# Minibinder swaps against a YbjN domain-containing protein

The target is a bacterial YbjN domain-containing protein, possibly a single domain of it. Its site spans a set of strands with neighboring loops and helices, mixing hydrophobic patches with polar and charged side chains.

Target sequence: MFGLKETDPRVGRALSQLEVRYEITSNGDYKVIFDLGNGRSQVGFITSRTFEFAESELREVYSIGLRSFGPFNVNVANALLEYNEQLKIGAWGVVKDAQDNYLAILTAKVAANLSGQDLMSVIAAVLKSADEVERELGIGDVF

Starting 63-residue minibinder: MDREGLSPSELSRLERVENIEEARRERESGEFEKSKSFITLEKVEFYLGSPEERERVLRRRRQ

Predicted structure:
């Protein structure tokens, strides 16, 4: 059980200025959904929590690309690492949840005060790249 | 702020897992489609494009 953190209005103001709709998650983060057409969608998140790095304040933008019950096989893991070489921003990583699901998450770390336009560029890049991985690796096999 | 013994890294990981699971449940229940959080393919093209591509898109839409 964890206390809810305060939602950071800087993100909401940036998204609203660009007429991008969002929701607030139960733990205070931001959620957006990329409409892929044909009933498909890709979800993305922007954290309210920030952290310090070299006197800068950073936050994260992330999306899930793959979910597996149990560890990913080595071919999928290597593919994610190979995608990292092609990314302009962000990196794939793996997180395990409490039910032993393995989640492949693309995460970009950005300035907490990033302009709305630049923030949306990061969001679009993260969501598009996560969708590409889901299409390329999720369709070709099943975990 | 109430810390339940988690490091900042552990807390961040938990929050991400919570958000992803919440979204998964919404999608399975059909509530996801009623969300107001949609970014269109047109917006993605706009924000990923070069300055010249963005200018072309703006002209096409409104101009």
């Amino acid at each position: 059980m964890f206390g809810l953190k305060e939602t950071d209005p800087r993100v909401g103001r940036a998204l609203s200025q660009l007429e991008v709709r969002y929701e607030i998650t139960s733990n205070g983060d931001y959620k957006v959904i990329f409409d892929l057409g044909n009933g498909r969608s890709q979800v993305g998140f922007i954290t309210s929590r920030t952290f310090e790095f070299a006197e800068s304040e950073l936050r994260e933008v992330y999306s899930i690309g793959l979910r597996s019950f149990g560890p990913f096989n080595v071919n999928v893991a290597n593919a994610l690492l190979e995608y990292n070489e092609q990314l302009k921003i962000g990196a794939w990583g793996v997180v395990k949840d409490a039910q032993d699901n393995y989640l492949a998450i693309l995460t970009a770390k950005v300035a907490a005060n990033l302009s709305g336009q630049d923030l949306m560029s990061v969001i679009a890049a993260v969501l598009k790249s996560a969708d590409e991985v889901e299409r390329e690796l999720g369709i070709g096999d099943v975990f | 702020m109430d810390r339940e013994g988690l490091s900042p890294s552990e807390l961040s990981r938990l929050e991400r897992v919570e958000n992803i699971e919440e979204a998964r449940r919404e999608r399975e229940s059909g509530e996801f489609e009623k969300s107001k959080s949609f970014i269109t393919l047109e917006k993605v093209e706009f924000y990923l494009g070069s300055p010249e591509e963005r200018e072309r898109v703006l002209r096409r839409r409104r101009q």

All structures and binding effects here are computed predictions, not experimental findings. Each round makes swaps in the template, the best binder so far.

## The central helix and its flanks

Round 1 makes p.Leu41Met in helix 3 and is expected to leave affinity about the same. Leucine rests against target Phe34 and Leu36, while methionine keeps only Leu36, at no evident cost. The template stands.

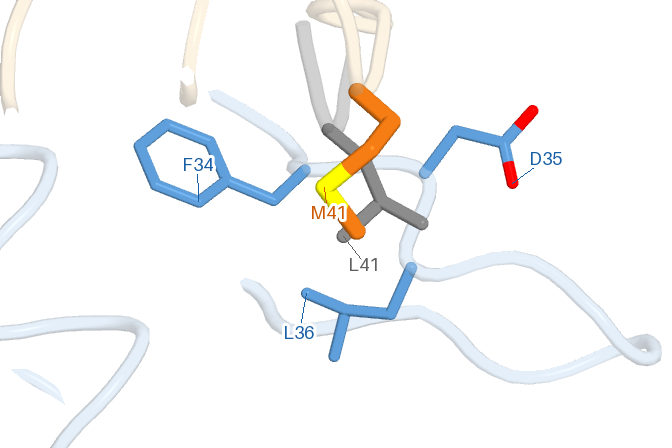
The p.Leu41Met swap beside target Phe34, Asp35 and Leu36, with the old side chain gray, the new one orange and target residues blue. Dashes in these pictures mark polar contacts in a single prediction; the text goes by what most predictions agree on, which may be fewer bonds.

Round 2 combines p.Met1Asp, p.Arg13Phe, p.Leu14Phe and p.Arg16Tyr, which are expected to reduce affinity. In helix 1, Phe13 extends its contact from target Val95 to Lys96 and Asp97, and Tyr16 hydrogen-bonds to target Glu60 instead of Thr107. Binder positions 1 and 14 make no lasting contact. Losing two arginines near acidic target residues may matter, but no swap is isolated.

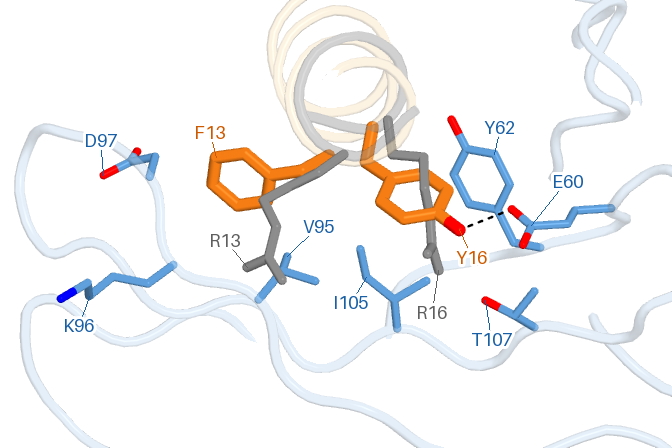
Swaps p.Arg16Tyr and p.Arg13Phe near target Glu60, Tyr62 and Val95.

Round 3 brings p.Leu11Trp, p.Asn19Tyr, p.Phe32Val and p.Lys36Trp, and is expected to reduce affinity sharply. The binder cannot be placed reliably, so its new contacts are unknown. The template's Asn19, in helix 1, hydrogen-bonds to target Thr25, Asn27, Asp29 and Tyr62, a network that may have no room for a ring.

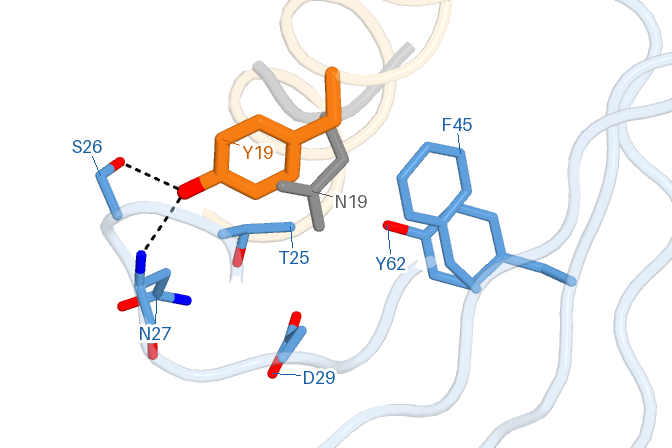
The p.Asn19Tyr swap with target Thr25, Asn27, Asp29 and Tyr62.

In round 4, p.Leu14Phe and p.Arg24Met in helix 1 make little difference to predicted affinity and are not kept. Met24 removes a positive charge beside target Arg67 and adds contact with target Phe143, while Phe14 stays unengaged. The contacts do not explain why this brings no gain.

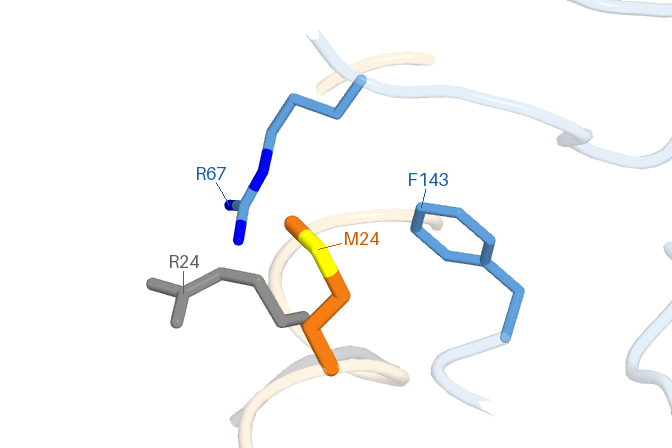
The p.Arg24Met swap beside target Arg67 and Phe143.

Round 5 pairs p.Ile20Leu with p.Tyr47Glu, and affinity is expected to hold level. Leu20, in helix 1, stays on the target's hydrophobic patch of Tyr62, Ile64 and Ile105, trading Leu103 for Phe45. Glu47, in helix 3, leaves target Met120 for Leu18 and makes a backbone hydrogen bond to Gln117. The template is unchanged.

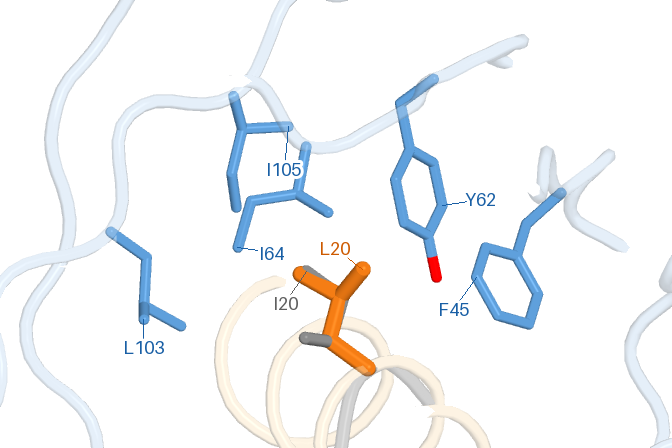
The p.Ile20Leu swap among target Phe45, Tyr62, Ile64, Leu103 and Ile105.

## Polar contacts along the target's strands and loops

Round 6 makes p.Ser35Gln in helix 2, which is expected to enhance affinity. Serine hydrogen-bonds to target Glu23; glutamine lies against that residue and bonds to target Lys31. Binder Glu26 also loses its unfavorable proximity to target Glu23. The longer reach of the neutral amide plausibly suits this mixed-charge surface, and Gln35 joins the template.

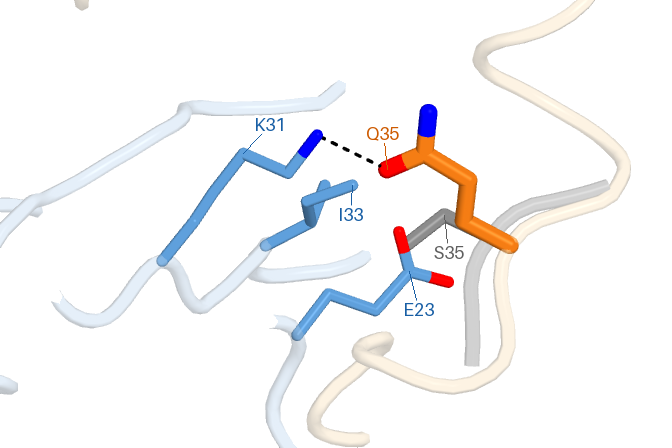
The p.Ser35Gln swap with target Glu23, Lys31 and Ile33.

The round 7 swaps, p.Arg3Trp and p.Glu18Asp, are expected to reduce affinity. Position 3, in the binder's opening loop, has no stable partner before or after. In helix 1, Glu18 hydrogen-bonds to target Asn27, which aspartate, one carbon shorter, only grazes. That lost bond is the likelier cause.

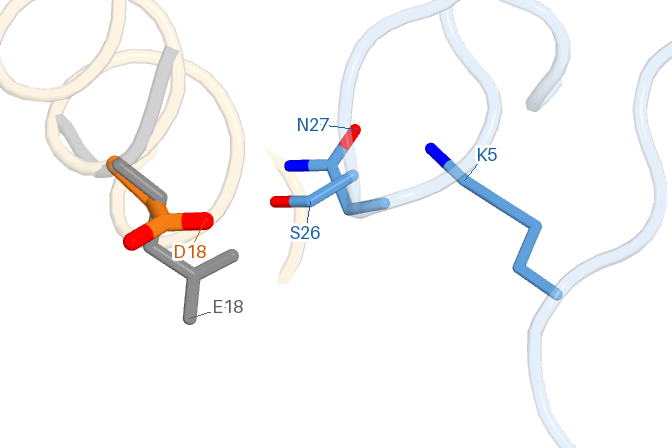
The p.Glu18Asp swap near target Lys5, Ser26 and Asn27.

Round 8 introduces p.Arg16Trp, p.Val17Ala, p.Lys36Arg and p.Tyr47Asn; together they are expected to reduce affinity. The binder shifts, and position 47 leaves target Met120 and Ser121 to hydrogen-bond with Lys88, Ile89 and Ser129. Trp16 packs broadly but lacks arginine's bond to target Thr107, and binder Glu18 loses its bond to target Asn27. The new contacts apparently fail to compensate.

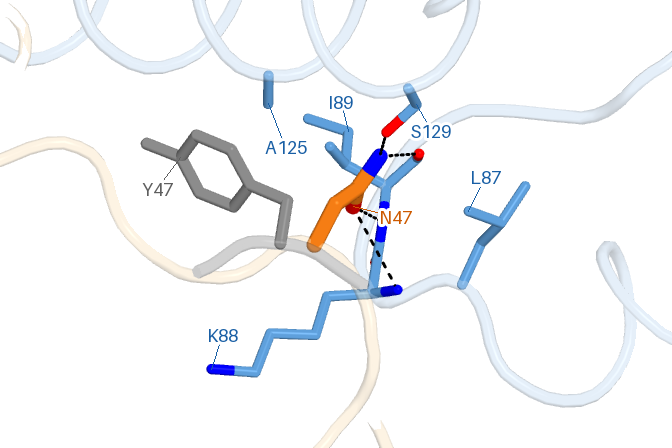
The p.Tyr47Asn swap near target Lys88, Ile89 and Ser129, with the old binder overlaid on the new pose.

With p.Leu11Gln, p.Asn19Asp, p.Ile20Phe and p.Arg27Tyr, all in helix 1, round 9 is expected to reduce affinity. Asp19 keeps much of the polar network but loses the bond to target Asp29 and sets a negative charge beside it, a plausible penalty. Other losses may contribute: Phe20 leaves target Tyr62 and Ile105, and Gln11 loosens the contact with target Arg49.

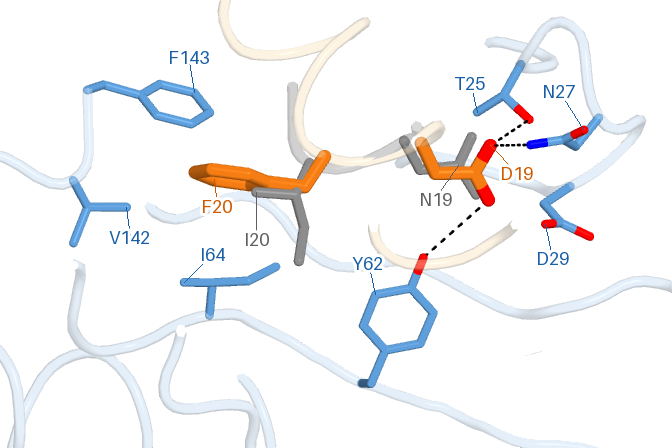
Swaps p.Asn19Asp and p.Ile20Phe with target Asp29, Tyr62, Ile64 and Phe143.

Round 10 applies p.Met1Trp, p.Asn19His, p.Glu22Ser and p.Tyr47Met, a set expected to reduce affinity greatly. No dependable bound structure emerges. The swaps replace both Asn19 and its helix neighbor Glu22, which hydrogen-bonds to target Ser26, so disruption of this polar region is a reasonable guess.

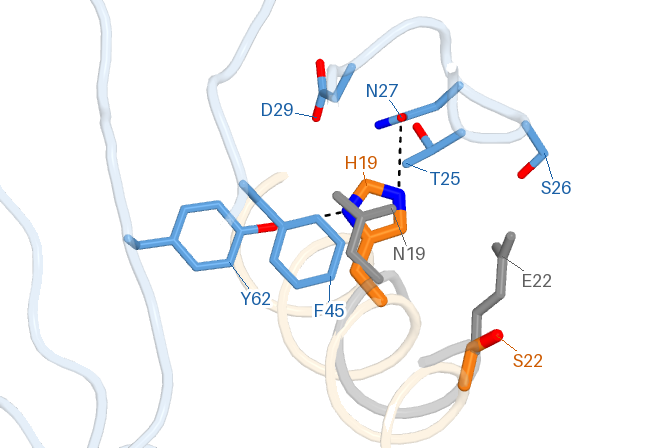
Swaps p.Asn19His and p.Glu22Ser with target Thr25, Ser26, Asn27 and Asp29.

## Around the target's strand edge

Round 11 makes p.Arg27Lys and p.Leu41Ala, and the pair is expected to enhance affinity. Lys27, in helix 1, settles against target Phe143, which arginine only brushes. Ala41 turns a marginal contact with target Asp35 into packing and a backbone hydrogen bond, perhaps because a small side chain lets helix 3 approach. Binder Arg61 also gains a salt bridge to target Glu19. Both swaps carry forward.

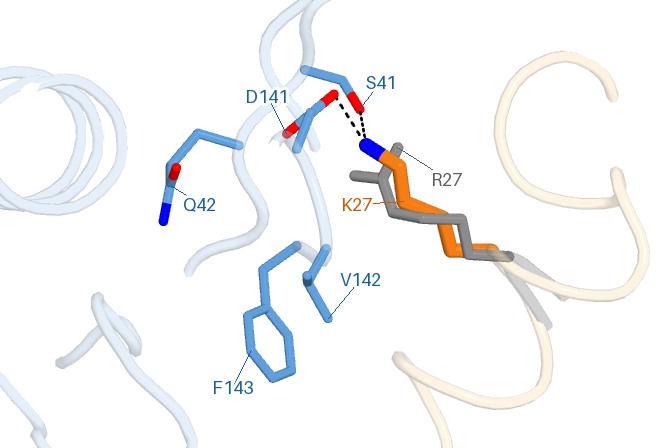
The p.Arg27Lys swap near target Asp141, Val142 and Phe143.

In round 12, p.Phe32Trp, p.Lys36Ile, p.Phe38Asp and p.Gly49Leu are expected to enhance affinity. Trp32, in helix 2, keeps target Ile33 and Val43, adds Gln42 and hydrogen-bonds to Ser41; unlike phenylalanine, its ring has a donor. In the following loop, Ile36 takes over target Ile33 and Asp35 from binder Phe38, while Asp38 and Leu49 lack stable partners. Binder Glu21 gains a salt bridge to target Arg67. All four swaps enter the template, their contributions unresolved.

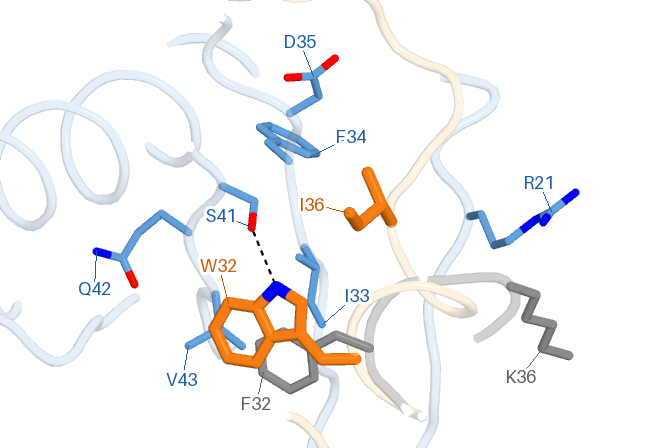
Swaps p.Phe32Trp and p.Lys36Ile with target Ile33, Asp35, Ser41 and Val43.

Round 13 tries p.Ile36Lys, p.Thr40Ser, p.Ala41Leu and p.Leu49Gly, which are expected to reduce affinity substantially. Lys36 only skims target Ile33, and Leu41 loses alanine's packing against target Leu36. Earlier templates tolerate both residues, but they also have Phe38. Without it, removing Ile36 may leave the strand poorly covered.

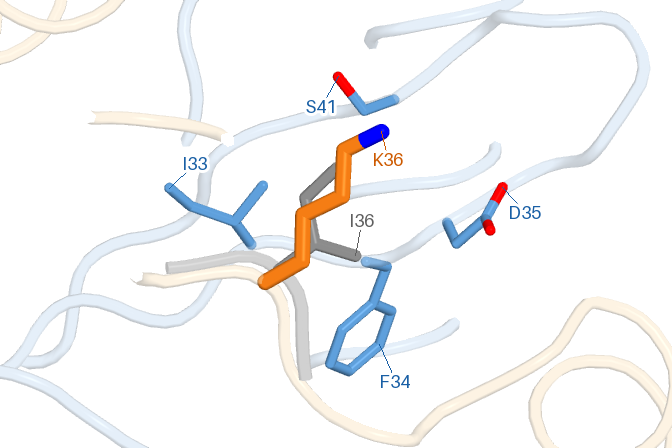
The p.Ile36Lys swap beside target Ile33, Phe34, Asp35 and Ser41.

## The target's helical face and polar loops

Round 14 combines p.Arg16Tyr, p.Glu18Gln, p.Gln35Met and p.Tyr47Trp and is expected to reduce affinity. Trp47 reaches target Phe34 and Ala124, and Tyr16 and Gln18 preserve the hydrogen bonds at their positions. However, Met35 loses the bond to target Lys31, and binder Glu21 loses its salt bridge. These polar losses may outweigh the extra packing.

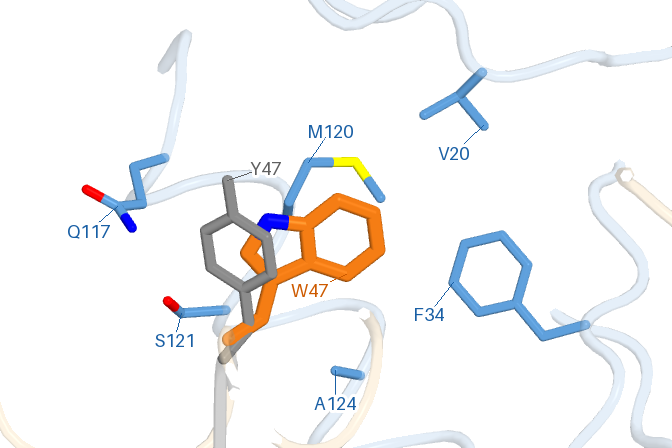
The p.Tyr47Trp swap among target Phe34, Met120, Ser121 and Ala124.

For round 15, p.Met1Val and p.Arg54Gln leave expected affinity essentially unchanged. Gln54, in helix 4, turns a glancing contact with target Gln117 into a hydrogen bond, which may merely replace one to water. Val1 finds no lasting partner. Neither is retained.

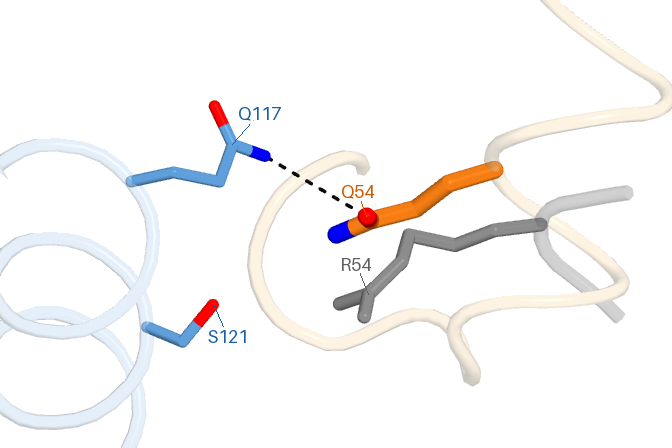
The p.Arg54Gln swap near target Gln117 and Ser121.

Round 16 makes p.Gly5Lys and p.Lys43Ile, with no appreciable effect on predicted affinity. Loop position 5 stays unengaged, and Ile43, in helix 3, only just reaches target Met120. Both seem peripheral, and the template stands.

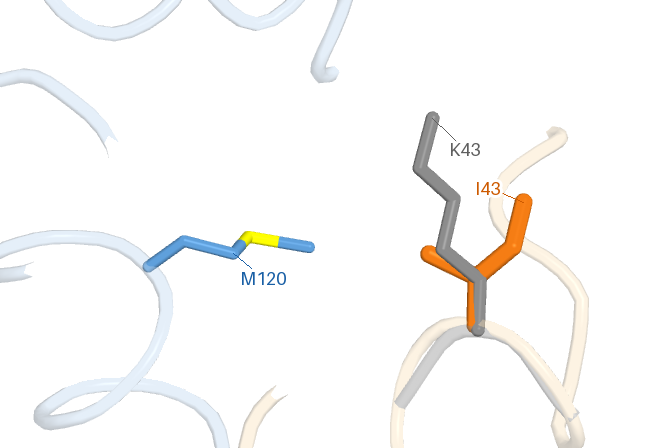
The p.Lys43Ile swap beside target Met120.

Round 17 brings p.Glu15Asp, p.Arg16His, p.Glu18Arg and p.Tyr47Lys, expected to reduce affinity steeply. Along helix 1, Asp15 keeps the salt bridge to target Lys5 but loses Arg49, His16 exchanges target Thr107 for Glu60, and Arg18 drops the bond to target Asn27. Lys47 gives up tyrosine's packing on the target helix. The losses probably add up.

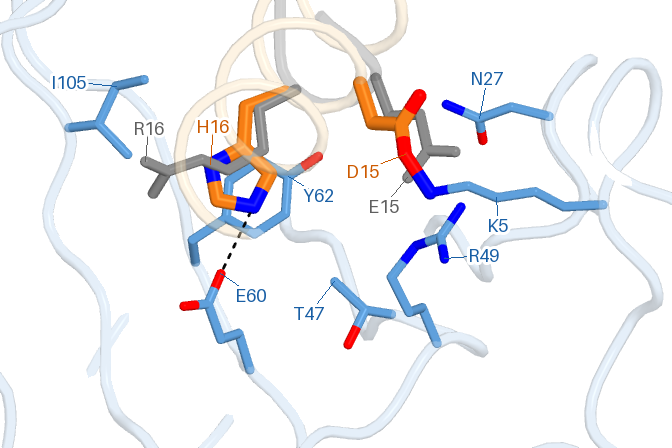
Swaps p.Glu15Asp and p.Arg16His with target Lys5, Asn27, Arg49 and Glu60.

## The whole interface

The best design is the round 12 template, expected to bind far more strongly than the start. It carries p.Arg27Lys, p.Phe32Trp, p.Ser35Gln, p.Lys36Ile, p.Phe38Asp, p.Leu41Ala and p.Gly49Leu.

Final sequence: MDREGLSPSELSRLERVENIEEARREKESGEWEKQISDITAEKVEFYLLSPEERERVLRRRRQ

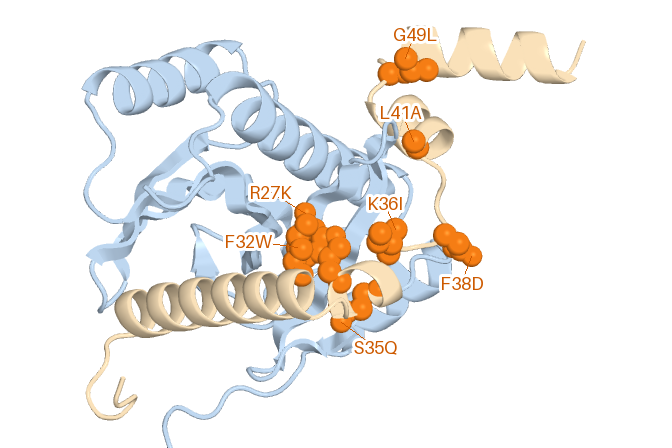
The final complex, with the target pale blue, the binder pale orange and side chains that differ from the start as orange spheres.

On binder helix 1, the predictions favor a compact neutral amide at 19, long acidic side chains at 15, 18 and 22, arginine at 16, and a branched aliphatic residue at 20. Along the target's strand edge, they favor tryptophan at binder position 32, glutamine at 35, hydrophobic cover from 36 and a small residue at 41. Binder Val44, Tyr47 and Leu48 cover the target helix, though position 47 tolerates glutamate in one pairing.

The predictions disfavor rings or negative charge at binder position 19, shorter acids at 15 and 18, and leaving both 36 and 38 charged. Only Gln35 earns its predicted gain alone, so the other preferences are inferences from contacts and grouped swaps.